# Designing a minibinder for thiazole synthase

The target is thiazole synthase, an enzyme of thiamine biosynthesis, from Gracilaria tenuistipitata var. liui. The site is a mostly helical surface mixing hydrophobic and charged side chains, which a 94-residue minibinder meets with its second and third helices.

Target sequence: MSFNLISSYLHLTKPLIIDNKSFPSRLMLGTGKYRSLRNASISIRNSSASIVTVAIRRAYNNKLKGKSSLLDGLDWKKLWILPNTAGCETVEEAIRIAILGREMARRLGQVDNNFVKLEVIADSEYLFPDPYGTLKAAEYLVSNNFTVLPYINPDPVLAKQLEEIGCSAIMPLGSPIGSGQGLQNLLNLQIIINNAKVPIIIDAGIGTASEASQAMEMGASGVLLNTAVAKATNPEYMAEAMKLGVISGRIAYLSGRISKQDKAIASSPSEGIFIK

Starting binder: MSFEELLREAVRIALETVRENPGASLADIVDLAYDEVLPLIAGASKDEKTEHFFAMFDVIYKLHNKREASGGDGDDDDDDEADAEAIFERYLRR

Co-folded model of the target and the binder:
Amino acid sequence: MSFNLISSYLHLTKPLIIDNKSFPSRLMLGTGKYRSLRNASISIRNSSASIVTVAIRRAYNNKLKGKSSLLDGLDWKKLWILPNTAGCETVEEAIRIAILGREMARRLGQVDNNFVKLEVIADSEYLFPDPYGTLKAAEYLVSNNFTVLPYINPDPVLAKQLEEIGCSAIMPLGSPIGSGQGLQNLLNLQIIINNAKVPIIIDAGIGTASEASQAMEMGASGVLLNTAVAKATNPEYMAEAMKLGVISGRIAYLSGRISKQDKAIASSPSEGIFIK
Amino acid sequence: MSFEELLREAVRIALETVRENPGASLADIVDLAYDEVLPLIAGASKDEKTEHFFAMFDVIYKLHNKREASGGDGDDDDDDEADAEAIFERYLRR
Repeated sequence: MSFNLISSYLHLTKPLIIDNKSFPSRLMLGTGKYRSLRNASISIRNSSASIVTVAIRRAYNNKLKGKSSLLDGLDWKKLWILPNTAGCETVEEAIRIAILGREMARRLGQVDNNFVKLEVIADSEYLFPDPYGTLKAAEYLVSNNFTVLPYINPDPVLAKQLEEIGCSAIMPLGSPIGSGQGLQNLLNLQIIINNAKVPIIIDAGIGTASEASQAMEMGASGVLLNTAVAKATNPEYMAEAMKLGVISGRIAYLSGRISKQDKAIASSPSEGIFIK
Repeated sequence: MSFEELLREAVRIALETVRENPGASLADIVDLAYDEVLPLIAGASKDEKTEHFFAMFDVIYKLHNKREASGGDGDDDDDDEADAEAIFERYLRR
């Protein structure tokens, strides 16, 4: 029943367009940290996500060992794989993993999928993305016909530079990976969103549906989540809640909210009231 | 080894890996060449390592894509060596 909600709202929300590819859902899901493959599969279905991220190094290693993986249990006729270079600490490693991810997407039957979520991590202690390494890897990958979605700290200058070299979307983090602290640095996120001519996907740190709605209300094109769903007490319920939050936030954004005010505006008609 | 010597080795490894693995996917060729180049350049600076790998990737891309476009009828070894040398010269001047 709930699977029809995305299509029923598409007239209002409009699809997400990245590099001329159309996606009904503005919610993306990661695949890590689920208790079981079944929980992940049901949660992804309940979310109505069009795009699912996959950590390519882990997925490739499981395939070589003949182990069951989430890749085997998902319907890749309906889902678009977004390979990610998670765990890469060097530019060349990220490029190698991106190439492997594109091959994996093609083996799943997605021969036109050149998408990559680019992560280059500068600091193994805090896991912050490397801005220089990210720029250098992104430039190489764009020049080699990848559709690049770089993961960055919310730095408006870096976001503009990545757009200028040809990245097809930008993925600024909302708060540190796995933190669940919601959207931090709202000013920088808003500047990135306002200045962008490519989709902005808020990545990481969203802990609950109201925060997904907040990101969409700021004008983000979509959100990417993993831990908030995978580690929820009821991942399937949280996946449904995130779907609804993204739809609600997108529609609210398009409606144009009223100006904020310090005082209430009287809603009672003054006609027939003898106010003094 | 000097930057130029390492660069030439990275290009040589890329060329040989493509030649020795007809029918292999781009990803498999990259994986094999990467594993061979990585220990060779372990002592280079971070920026130099990246340049060596970019040259390696470019050689593999150029030759693999040419082979795929020709349907595997690319046994022109002189043409492949010219392509690899052109890439080597490009990265040497950067």

All structures and binding outcomes here are computational estimates, and none has been measured. Each trial edits the binder and is compared with the working design, the best so far.

## Helix 2 and the Lys136 edge

Is the L32E variant predicted to retain less affinity than the starting design? Yes, it retains less. Neither leucine nor glutamate at this helix 2 position keeps contact with the target, though binder Phe54 loses touch with target Lys136. The new charge may disturb the binder's own packing. The edit is dropped.

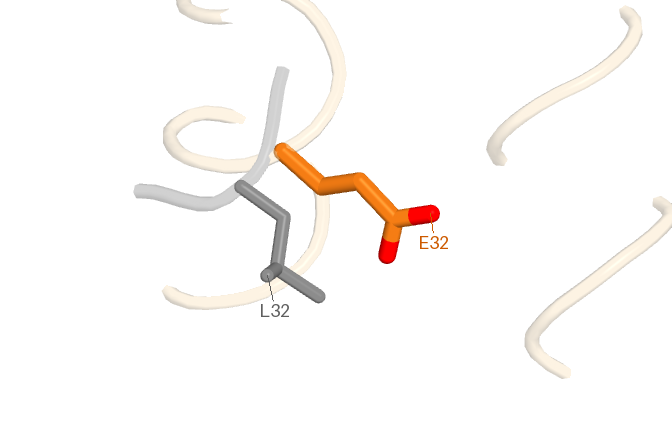
L32E, with no target residue near enough to draw; close-ups show old side chains in gray, new ones in orange and target residues in blue. Only one of the repeated predictions is pictured each time, with dashes for its possible hydrogen bonds; some don't hold up in repeat predictions, and the text doesn't count them.

How should I41T with E51Y rank in predicted binding? Above the working design, so both edits stay. Position 41, in helix 2, lies off the interface before and after. In helix 3, Glu51 gives up its salt bridge to target Lys136, and Tyr51 finds no lasting partner. Binder Asp47 takes over the bridge, which may offset the loss, but neither edit can be credited alone.

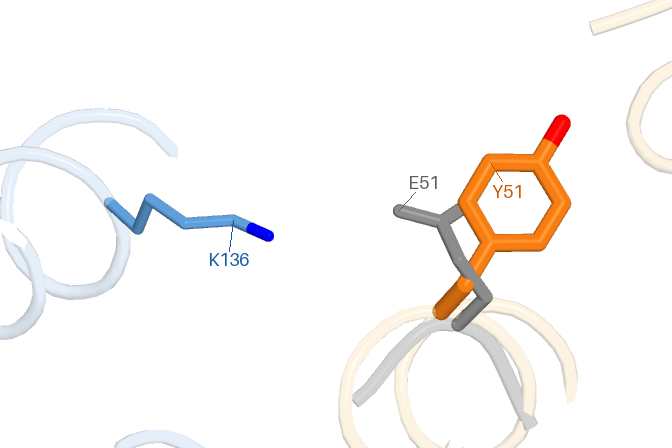
E51Y beside target Lys136.

Could you say whether L38K with F54Y favors binding? No, the prediction is unfavorable, and the pair is dropped. Neither residue at 38, in helix 2, engages the target. In helix 3, Tyr54 keeps phenylalanine's contacts with target Val91, Ile95 and Tyr140 and adds a hydrogen bond to the Lys136 backbone. However, binder Thr50 loses its hold on target Val91 and Glu92, so an added bond need not mean a net gain.

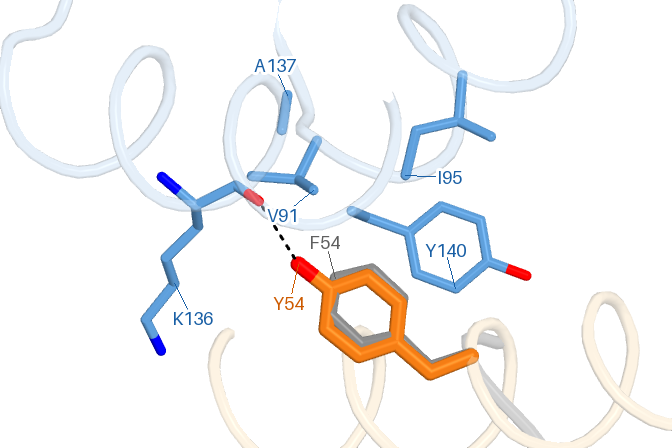
F54Y among target Val91, Ile95, Lys136, Ala137 and Tyr140.

## Around Ile99

Would Y61L hurt the binder's grip? No, it is predicted to improve it, and it is kept. In helix 3, Tyr61 lies against target Ile99, Tyr140 and Asn144, whereas leucine meets only Asn144. Binder Phe57 now reaches target Arg96 and Ile99, and Asp58 gains a backbone hydrogen bond with target Tyr140. The smaller side chain may let the helix settle closer.

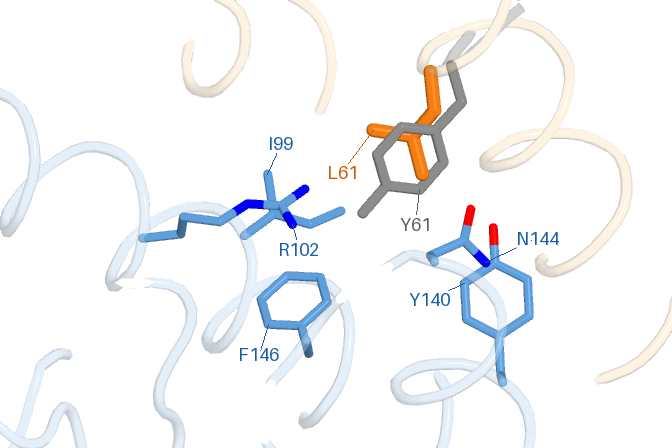
Y61L with target Ile99, Arg102, Tyr140, Asn144 and Phe146.

Does L26W rate as positive, negative or null for predicted affinity? Negative, most likely, so leucine stays. Leu26, in helix 2, rests on target Ile99 and makes a backbone hydrogen bond with Glu103. Tryptophan keeps Ile99 and reaches Arg102 and Phe146, but loses that bond. Its bulk may displace this end of the helix.

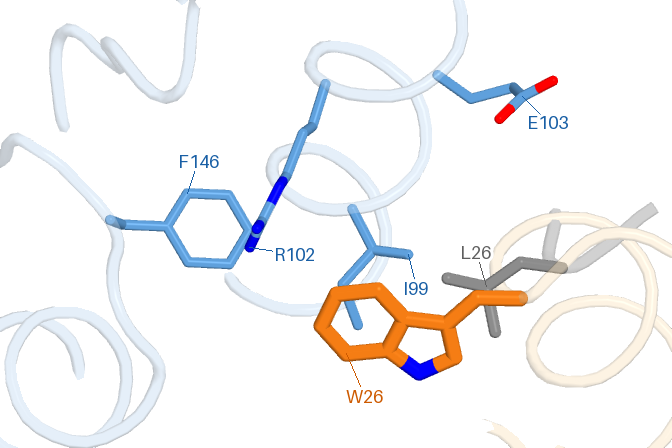
L26W with target Ile99, Arg102, Glu103 and Phe146.

Is the N65K variant expected to retain less affinity? No, about the same, and it is set aside. Neither asparagine nor lysine at this helix 3 position settles against the target, so the added charge has no evident partner.

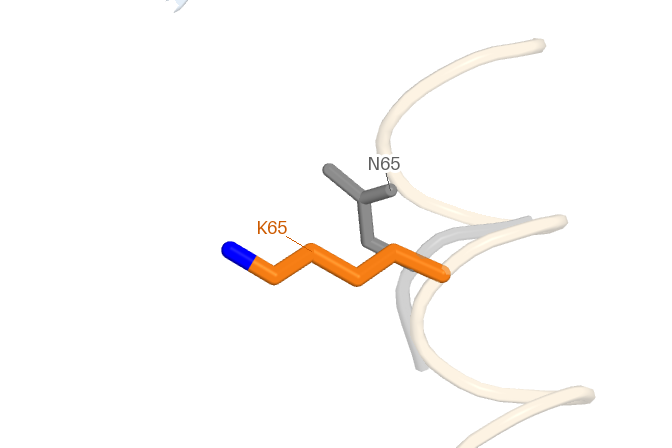
N65K, with no target residue near enough to draw.

Where should L26Y, F54I and F57W together rank in predicted binding? Far below the working design, which stands. Leu26 contacts target Ile99 and Glu103, while Phe54 and Phe57 of helix 3 share Ile95 and Tyr140. The variant cannot be placed reliably, so its contacts are unknown. Reshaping three hydrophobic side chains at once plausibly spoils the fit.

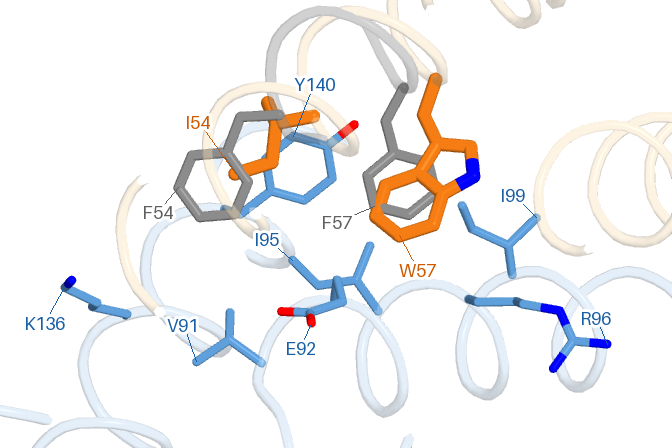
F57W and F54I with target Val91, Glu92, Ile95, Arg96, Ile99, Lys136 and Tyr140.

## Arg96 and the Tyr140 patch

Is the combination of D31E, H52V and N65K favorable for binding? Yes, the prediction is favorable, and all three join the working design. In helix 2, Glu31 keeps aspartate's salt bridge to target Arg96, and its longer chain also lies against Arg96 and Leu100. Positions 52 and 65, in helix 3, remain off the interface. Binder Asp47 trades its bridge with target Lys136 for a hydrogen bond to Tyr132, while Tyr51 bonds to Lys136. N65K was neutral alone, but no edit is singled out as the cause.

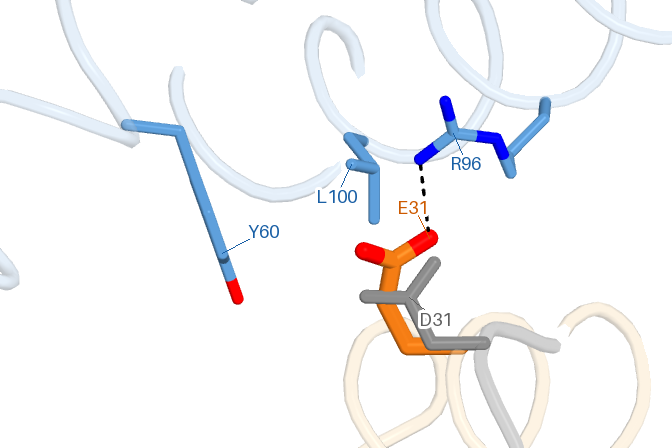
D31E with target Tyr60, Arg96 and Leu100.

Would D28E, F53L and D58T loosen the grip? Yes, modelled binding weakens, and they are discarded. Position 28, in helix 2, loses a faint contact with target Tyr60. In helix 3, Leu53 still meets target Glu92, and Thr58 keeps aspartate's hydrogen bonds to Tyr140 but not its packing. Binder Lys46, Asp47 and Tyr51 also lose their links to target Asp130, Tyr132 and Lys136, respectively. New contacts, including a restored Asp47 bridge to Lys136, apparently do not compensate.

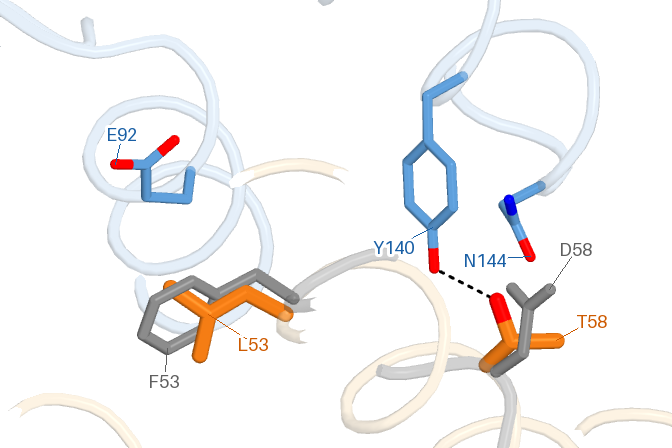
D58T and F53L with target Glu92, Tyr140 and Asn144.

How does E31D with L61I rate for predicted affinity? Null, most likely, so the working design stands. Asp31 preserves the bridge to target Arg96 but loses glutamate's packing there and on Leu100, contacts that binder Val30 and Ala27 pick up. Leu61, by now against target Ile99, becomes an isoleucine that just grazes Tyr140 and Asn144. This cautions against crediting the earlier gain to Glu31 alone.

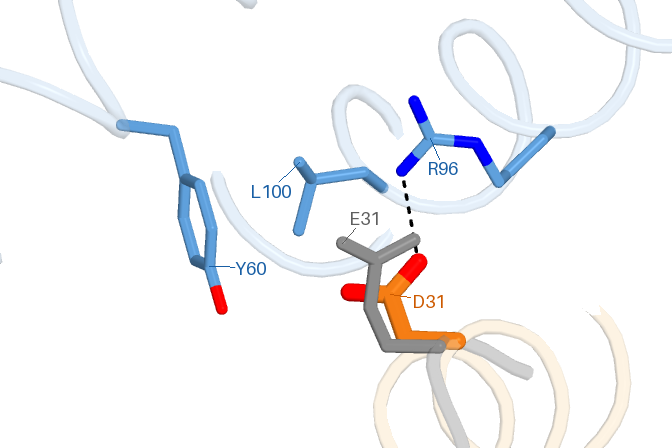
E31D with target Tyr60, Arg96 and Leu100.

Is the F57V variant predicted to retain less affinity? Yes, less, so phenylalanine stays. From helix 3, its ring spans target Glu92, Ile95, Arg96, Ile99 and Tyr140, whereas valine reaches only Tyr140. Helix 2 gains hydrogen bonds to target Glu103, but these apparently cannot make up for the uncovered surface.

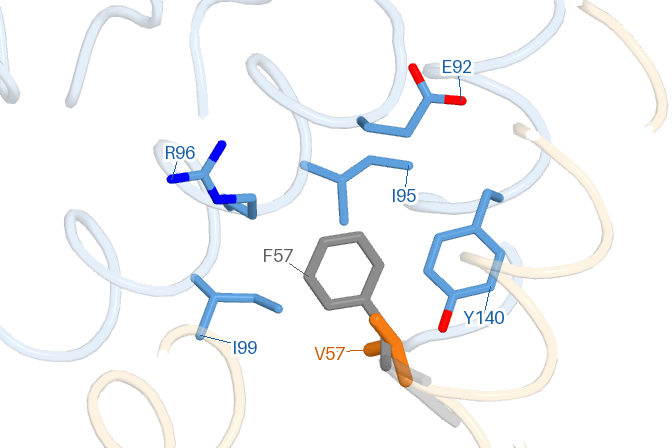
F57V with target Glu92, Ile95, Arg96, Ile99 and Tyr140.

## Near Glu92, and across the helices

How should K49E with F54W, both in helix 3, rank in predicted binding? Far below the working design, and neither is kept. Lys49 only brushes target Glu92, but glutamate puts a like charge against it. Trp54 keeps target Ile95 and Tyr140 while losing Val91, and the polar links from binder Lys46, Asp47 and Tyr51 break. Repulsion and excess bulk could both contribute.

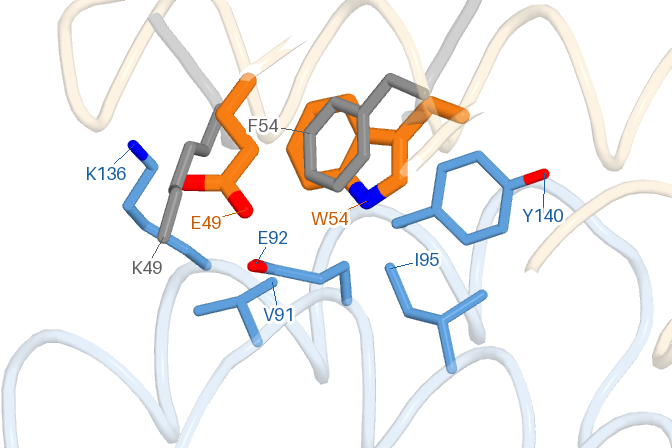
F54W and K49E with target Val91, Glu92, Ile95, Lys136 and Tyr140.

Would you call L26F, T50D and F57W favorable together? No, they are predicted to be strongly unfavorable and are dropped. No trustworthy bound structure emerges, leaving the new contacts unknown. Thr50, in helix 3, had rested on target Val91, so aspartate would bring charge to a hydrophobic spot near Glu92. The larger side chains at 26 and 57 may also crowd target Ile99.

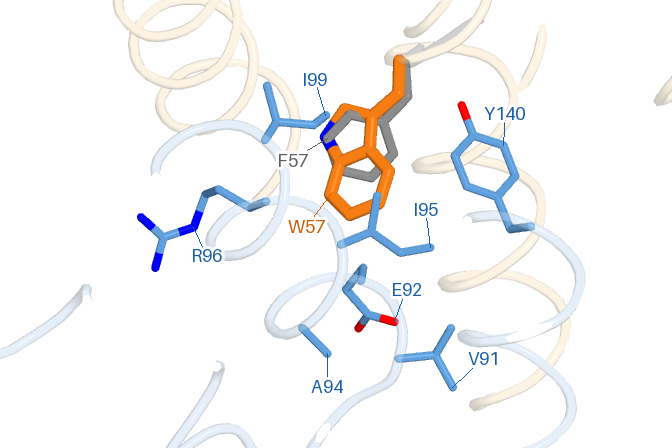
F57W laid onto the working design's pose, with target Val91, Glu92, Ala94, Ile95, Arg96, Ile99 and Tyr140.

Would R12Q hurt the grip? No, predicted binding holds about steady, and the edit is not adopted. Position 12 lies in helix 1, where neither arginine nor glutamine engages the target.

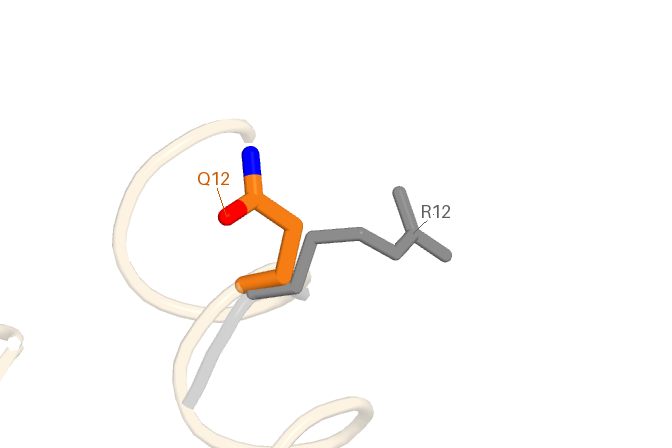
R12Q, with no target residue near enough to draw.

Do L26F, A27P and F54I rate as positive, negative or null for predicted affinity? Strongly negative, most likely, so they are discarded. Phe26 keeps target Ile99 but loses Glu103. Its neighbor Pro27 adds Ile99 to alanine's Glu103 contact, though proline may strain the helix. Ile54 holds target Ile95 and Tyr140 but misses Val91, and binder Phe57 slips off Ile99. The blame cannot be divided among the edits.

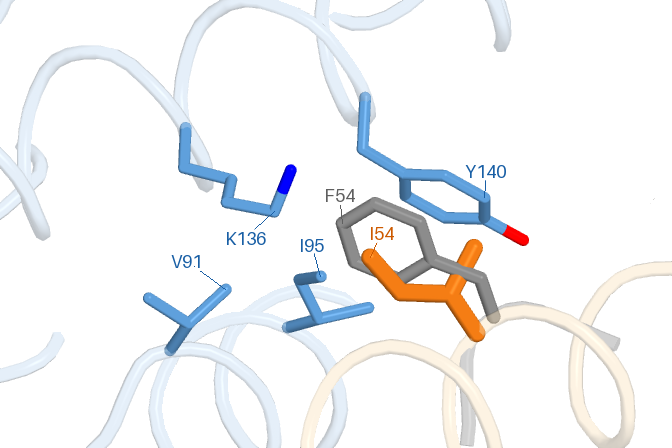
F54I with target Val91, Ile95, Lys136 and Tyr140.

## What this target wants

The best design carries D31E, I41T, E51Y, H52V, Y61L and N65K. Its predicted binding is far better than the starting design's, and its interface is modelled with confidence.

Final binder: MSFEELLREAVRIALETVRENPGASLADIVELAYDEVLPLTAGASKDEKTYVFFAMFDVILKLHKKREASGGDGDDDDDDEADAEAIFERYLRR

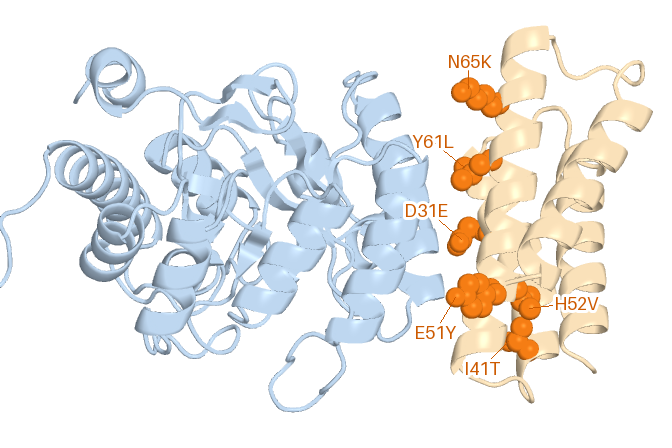
The final complex, with the target in pale blue, the binder in pale orange and side chains that differ from the start as orange spheres.

The predictions favor a closely fitted hydrophobic center. Binder Phe54 and Phe57 cover the target patch of Val91, Ile95, Ile99 and Tyr140, with Leu26, Val30 and Leu61 gathered around Ile99. Position 57 prefers phenylalanine to valine, and 26 and 61 prefer leucine to the aromatics tried there. Every replacement of Phe54 fared worse, though always alongside other edits.

Around that center, the predictions favor complementary polar groups: an acid at binder position 31 for target Arg96, Lys46 for Asp130, Asp47 for Tyr132, Tyr51 for Lys136 and Asp58 for Tyr140. They argue against acids at 49 or 50 near target Glu92 and tryptophan at 54 or 57, all tried only in combinations. They also discourage glutamate at 32, even though that position lies off the interface.